A tryptophan on a helix is the landmark of this site on a toxin from Alphaproteobacteria. Around it lie valines, arginines and aspartates on helical surfaces, with a short stretch of strand to one side. The binder is a nanobody, numbered sequentially along its chain rather than by an antibody convention. All structures here are models, and every gain, loss or tie in binding is calculated, not measured.

The toxin sequence, possibly one domain of the protein: MKTAVLSPLAQSDLDDIWSHSVSEWGVRRTSNYVVAIRDAIAQLADTPLIAKDCGDIKPGHRKYGVGSHVVFFKVTPDGIDIVRILHQRMDAGRHLV

The starting nanobody: QVQLQESGGGLVQAGGSLRLSCAASERAFGVEAMGWFRQGPGKEREFAAAISWRSGSTYYADSVKGRFTISRDNDKNTVYLQMNSLKPDDTAVYYCAAALFLDERYLSTEEFYAYWGQGTQVTVSS

Here is the predicted structure of the unmutated complex.
């Protein structure tokens, strides 16, 4: 079974997405958006090569767009590690550590 | 996808007890809260109880407070609803639900929960 693990920073990113989106869209639309992010992460755990290599930003990393956000992750023996979930307008070089 | 499977429903006499279980699939990654909702005959579905996945904090509708206890088993990805002092008004289909985010303001709100079980019937006879 392939698994996905959110780093502490990725969990904080998701918290921020929720807080901003629920105030803007309400709970139903925000819940659907979080489901969309969750579904994308599950697809990446199963088939990580659909994501673009972004090793030039940080070695071993891949990226995948979902809605207005980009999921940054690494492949592991058991699945994937989610490193960050950043807004598409953010500078990934500044925020990937 | 998270898959939820309820069990433990059945027929019980008034004043009796039942324990419902809801097992989340191994793909329950990201679940942050689980809850129970119920729908009685001719009624709209209503909140009964919820539990925070990691802290174990519990939340109850006024109509069940003191009689129902929600709990979880971390090792089994399972939540339980212990229902004591059952009344005929507790007759309903009980649904397990799971949310991918924890926001305590919305634990009683159906739209907060992304995944739902098929339901289990509880019937309380007088």

In the starting model, CDR3 supplies most of the interface. Its F101, D103 and F112 gather around the toxin's W18, while L100, Y106 and E111 touch nearby helical residues. From CDR1, F29 reaches the strand and E26 meets the toxin's M1. Mutations always refer to the nanobody, and each candidate is built on, and compared with, the current lead.

F29V, in CDR1, is predicted to be neutral. The phenylalanine rests against the toxin's A4, L6, R38 and I41, and its backbone hydrogen-bonds to R38. The shorter valine keeps no stable contact. The contacts do not explain why this costs so little, and the starting design remains the lead.

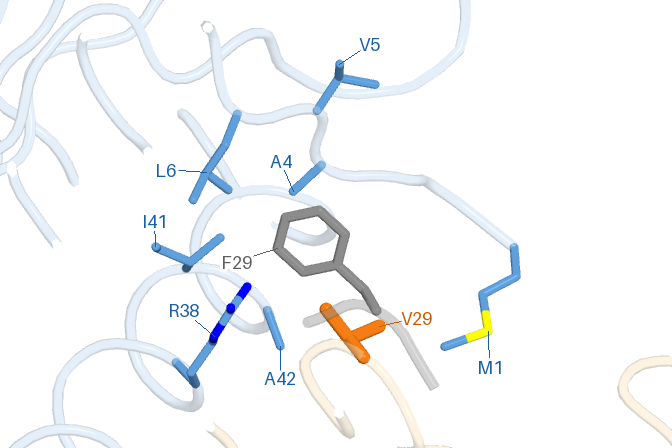
F29V near the toxin's A4, L6, R38 and I41, with the old side chain gray, the new one orange and target residues blue. In every panel, a dashed line is a polar contact in that particular model; only those that persist from model to model count as bonds in the text.

F29I scores below the current lead. Isoleucine likewise loses hold of the patch, and the nanobody's E26 also leaves the toxin's M1. That extra loss may separate it from valine, though the evidence is thin.

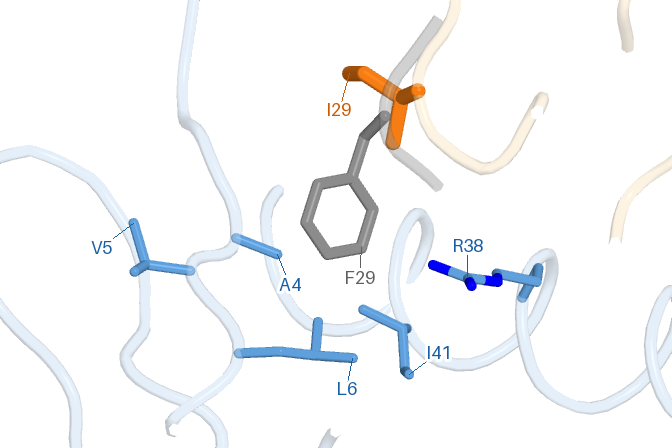
F29I beside the toxin's A4, L6, R38 and I41.

E26Q+Y106I is predicted to bind far worse. No reliable binding pose emerges, so new contacts cannot be read. The pair removes the charge from the residue touching the toxin's M1 and the CDR3 ring covering its V22 and V27. Either change could be responsible.

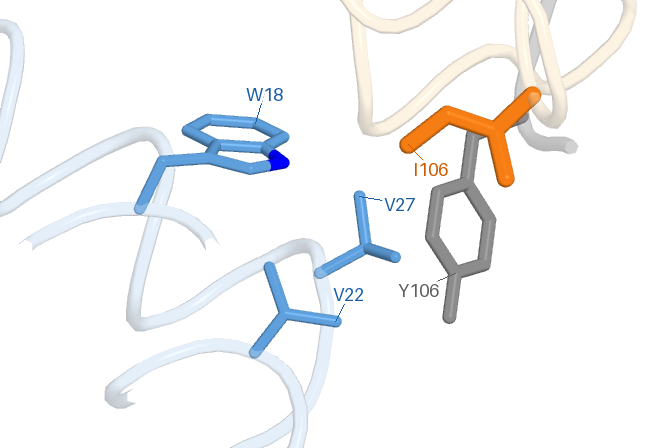
Y106I with the toxin's W18, V22 and V27.

L100I+D103E is expected to reduce affinity sharply, and the model cannot place the nanobody with confidence. In the lead, L100 lies against the toxin's V35 and R38, and D103 touches and hydrogen-bonds to its W18. Both mutations are conservative, but moving a branch and lengthening an acid may together disturb the fit of CDR3.

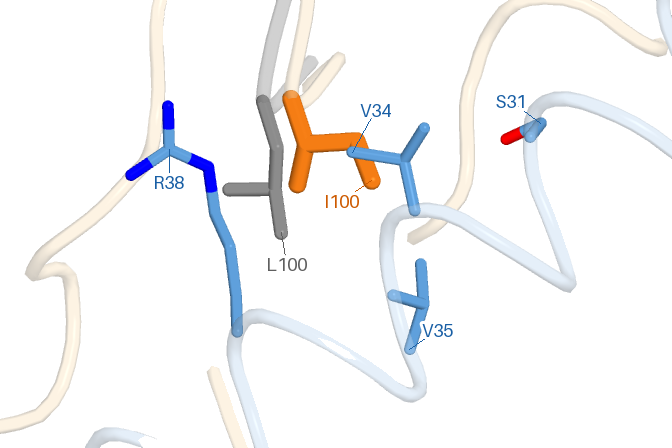
L100I among the toxin's S31, V34, V35 and R38.

F101M is predicted to bind better. Phenylalanine contacts the toxin's D15 and W18; methionine keeps both and also reaches L14 and V34. A flexible, unbranched chain probably fits between these hydrophobic residues more easily than a rigid ring. Although the nanobody's E26 loses the toxin's M1, this candidate becomes the lead.

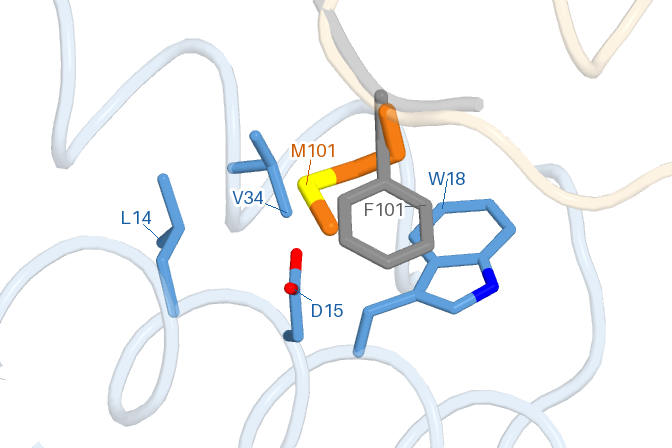
F101M with the toxin's L14, D15, W18 and V34.

F29L+Y106K+Y115N scores far below the current lead and yields no trustworthy pose. Three rings disappear: F29 from the toxin's A4, L6 and I41, Y106 from its V22 and V27, and Y115, in CDR3, from a glancing contact with its V35 and D39. A charged lysine seems a poor partner for two valines, but its effect is not isolated.

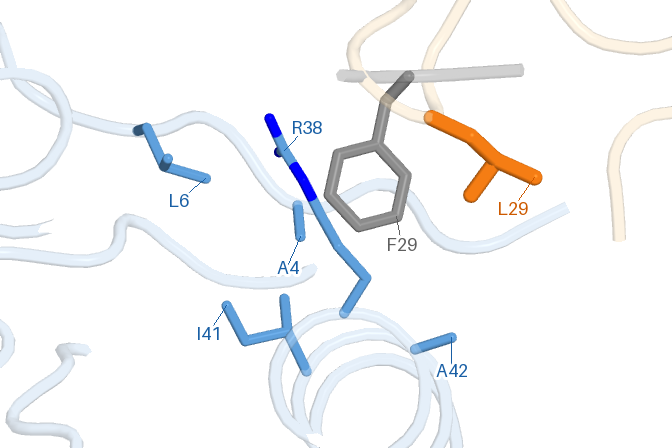
F29L near the toxin's A4, L6, R38 and I41.

L100I alone is predicted to leave binding about the same. Isoleucine touches the toxin's V34, V35 and R38, as leucine now does. Backbone hydrogen bonds from nanobody positions 100 and 30 to R38 disappear, as does F29's contact with the toxin's A4. Preserved hydrophobic packing may be enough here, and the lead keeps leucine.

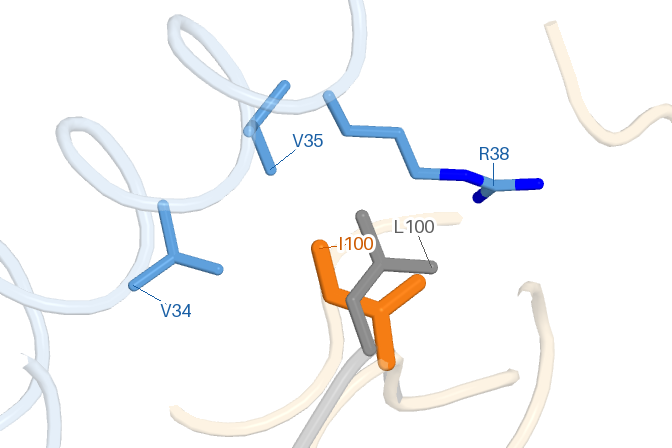
L100I against the toxin's V34, V35 and R38.

R54K+A114S is predicted to be beneficial. In CDR2, lysine gives up the arginine's salt bridge to the toxin's D15, while in CDR3 serine only brushes its S31 and V35, as alanine does. Elsewhere, the nanobody's E111 gains a backbone hydrogen bond to S31, and its G30 loses one to R38. A small loop adjustment might underlie the gain, but neither mutation can be credited alone. Both are carried forward.

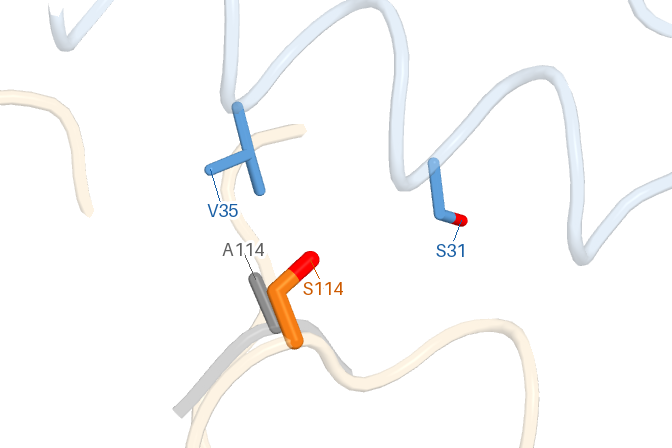
A114S beside the toxin's S31 and V35.

E32G+S57R scores above the current lead. The CDR1 glutamate only grazes the toxin's Q11 and R38, and glycine makes no lasting contact. Position 57, in CDR2, has none before or after. The contacts leave this result unexplained; altered charge or loop flexibility may contribute. Both mutations join the lead.

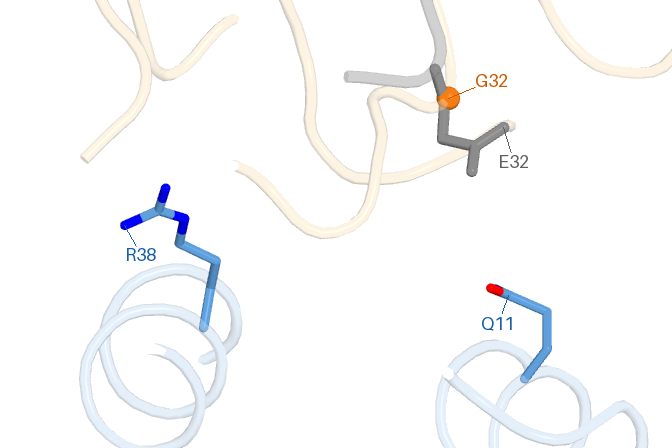
E32G near the toxin's Q11 and R38.

F112D is predicted to be strongly deleterious, leaving no dependable pose. The CDR3 phenylalanine lies against the toxin's W18 and V27. Aspartate is much smaller and is costly to strip of water, so it probably cannot replace a ring on this nonpolar surface.

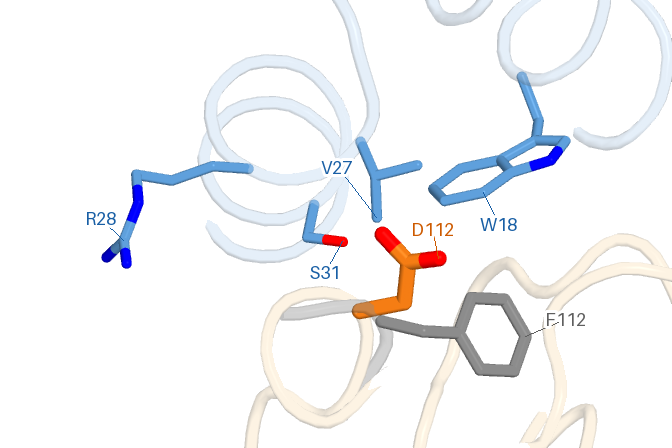
F112D laid onto the earlier design's pose, with the toxin's W18, V27, R28 and S31.

R27M+F29I+Y115W is expected to enhance affinity. In CDR1, methionine abandons the arginine's contact with the toxin's M1 and salt bridge to D46, and merely skims R38. Isoleucine holds the toxin's L6, R38 and I41, though not the L14 that phenylalanine reaches in this lead. Tryptophan turns a faint contact into firm packing against the toxin's V35 and R38. The nanobody's E26 gains a backbone hydrogen bond to R38, while its L100 loses V35.

The broad indole is a plausible contributor, since it can cover both a valine and an arginine side chain, but the credit cannot be divided. F29I alone scores lower in the starting design, so its effect may depend on its neighbours. All three mutations enter the lead.

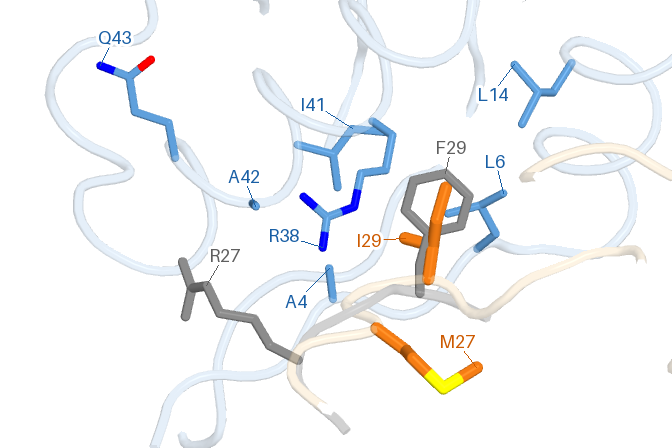
F29I and R27M with the toxin's L6, L14, R38 and I41.

D103E+E111D is predicted to bind worse. Glutamate at 103 retains both packing and the hydrogen bond with the toxin's W18. Aspartate at 111 still touches the toxin's R28 and keeps the backbone bond to S31, but the salt bridge to R28 is gone. The shorter acid probably falls out of reach, although D103E may also carry a cost.

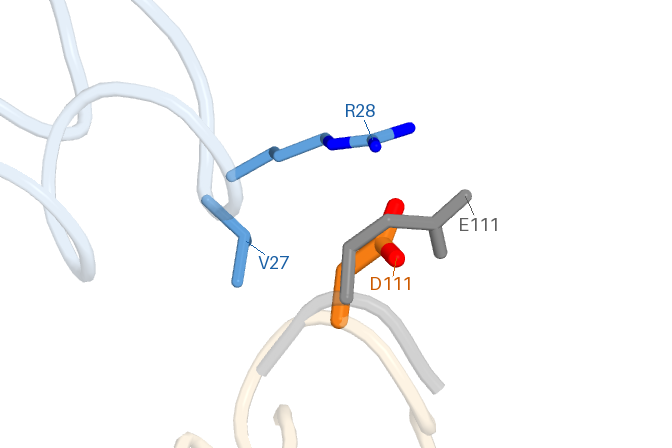
E111D beside the toxin's V27 and R28.

L100M+Y106E scores far below the current lead, with no credible pose to inspect. It replaces the leucine on the toxin's V34 and R38 and puts an acid where tyrosine covers its V22 and V27. The acid is the more obvious mismatch, but the pair does not separate the two effects.

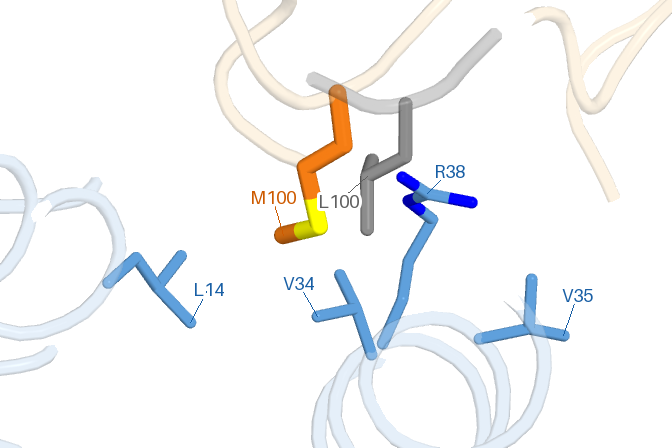
L100M among the toxin's L14, V34, V35 and R38.

Y106T+F112Y+S114R is expected to reduce affinity greatly, and again the pose is uncertain. Threonine offers the toxin's V22 and V27 less surface, tyrosine adds a hydroxyl near its W18 and V27, and arginine brings bulk beside its S31 and V35. Any of these could hurt, though loss of the Y106 ring is a recurring feature of such collapses.

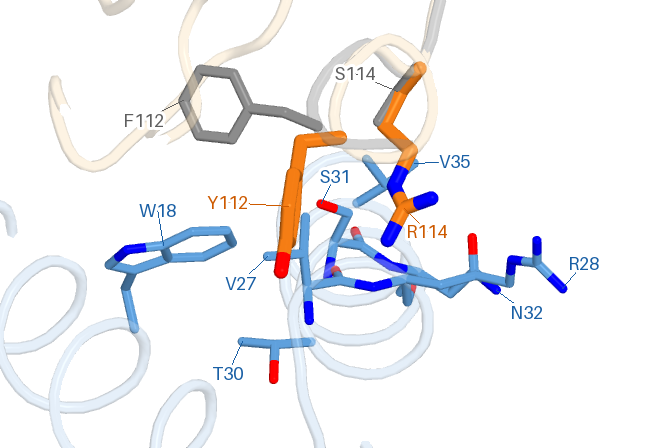
F112Y and S114R laid onto the earlier design's pose, with the toxin's W18, V27, S31 and V35.

L100V is predicted to be deleterious. Valine keeps the toxin's V34 and R38 and adds V35, and the nanobody's A28 gains the toxin's A42. However, I29 leaves the toxin's L6, and the backbone bonds from E26 to R38 and from E111 to S31 are lost. Since isoleucine is tolerated in an earlier lead, smaller size seems a likelier cause than branching, perhaps by letting the loops shift.

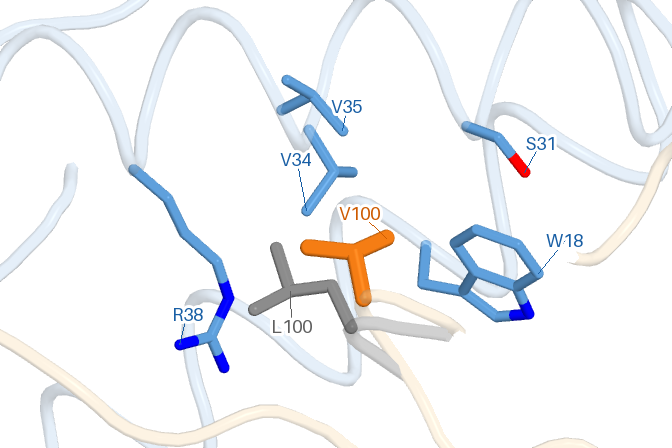
L100V with the toxin's V34, V35 and R38.

F112Q is predicted to bind far worse. Glutamine makes only glancing contact with the toxin's W18, V27 and S31, and the nanobody's M101 loses the toxin's V34. A new salt bridge from K54 to the toxin's D15 does not compensate. With a neutral polar group faring badly as well as an acid, the missing hydrophobic ring is the likely problem.

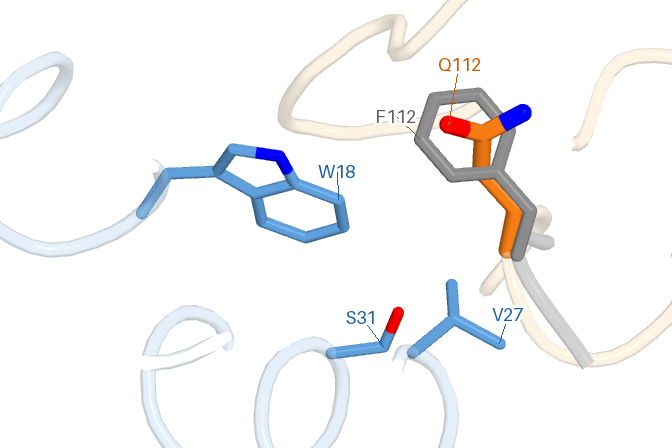
F112Q beside the toxin's W18, V27 and S31.

I29F+W115Y scores below the current lead. Phenylalanine touches the same toxin residues as isoleucine: L6, R38 and I41. Tyrosine only skims the V35 and R38 that tryptophan covers, although the nanobody's L100 regains V35. This supports a role for the larger ring at 115, without excluding one for isoleucine at 29.

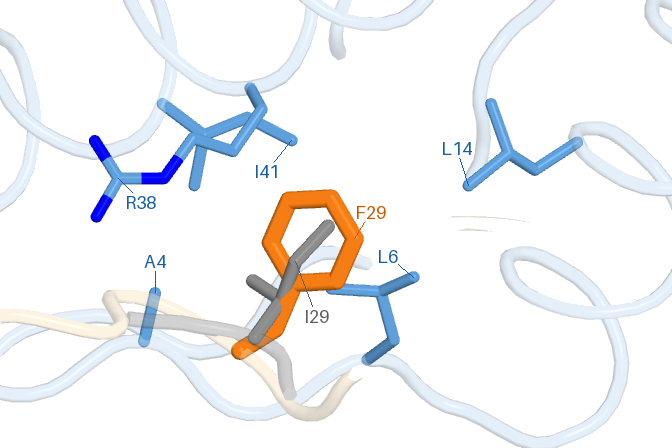
I29F with the toxin's L6, R38 and I41.

L100M+R105S+F112Y is expected to reduce affinity. Methionine keeps the toxin's V34 and R38 and adds L14, while serine loses the CDR3 arginine's slight touch on V22. Tyrosine stays on the toxin's W18 and V27 and gains a backbone hydrogen bond to S31. The contacts do not clearly account for the decline. The pose does survive with L100M and F112Y, which strengthens the suspicion that replacing Y106 drives their earlier collapses.

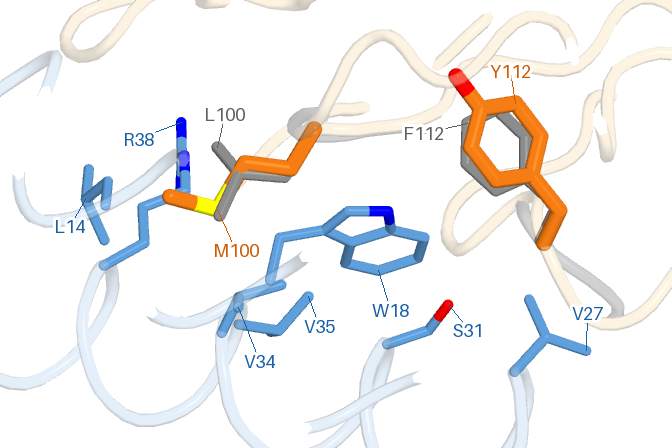
L100M and F112Y with the toxin's L14, W18, V27, S31, V34 and R38.

The best design overall is therefore the lead carrying R27M+F29I+E32G+R54K+S57R+F101M+A114S+Y115W. It is predicted to bind far better than the starting nanobody, and its interface is modelled with confidence.

Its sequence: QVQLQESGGGLVQAGGSLRLSCAASEMAIGVGAMGWFRQGPGKEREFAAAISWKSGRTYYADSVKGRFTISRDNDKNTVYLQMNSLKPDDTAVYYCAAALMLDERYLSTEEFYSWWGQGTQVTVSS

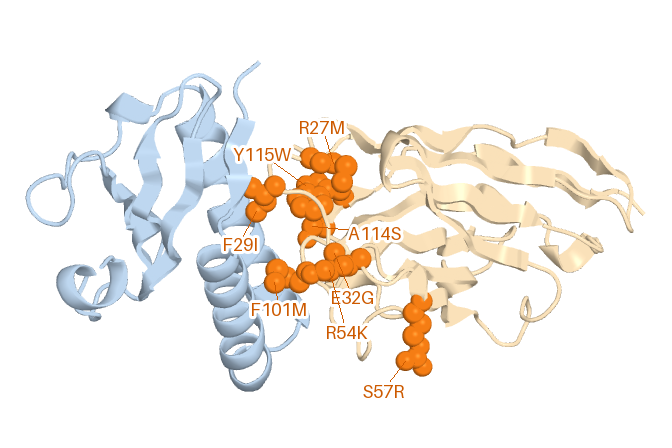
The whole final complex, with the toxin pale blue, the nanobody pale orange and side chains that differ from the start as orange spheres.

The predictions favor a binder that surrounds the toxin's W18 and covers the neighbouring valines with hydrophobic side chains. CDR3 carries most of this interface. It does best with phenylalanine at 112 against W18 and V27, flexible methionine at 101 reaching L14 and V34, and leucine, or perhaps isoleucine, at 100 on V34 and R38. Tyrosine at 106 over V22 and V27, and tryptophan at 115 over V35 and R38, also appear favored, although neither position is varied alone. In CDR1, isoleucine at 29 suits the toxin's L6 and I41 in the final context.

Polar contacts complete the modelled site: the nanobody's D103 hydrogen-bonds to W18, E111 reaches the charge of R28, the backbone at E26 bonds to R38, and framework Q1 bonds to D39. The predictions argue against polar or charged replacements for the rings at 106 and 112, against shrinking 100 to valine, and against exchanging the lengths of the two CDR3 acids. They also suggest that a salt bridge to the toxin's D15 is dispensable, and no substitute for packing around W18.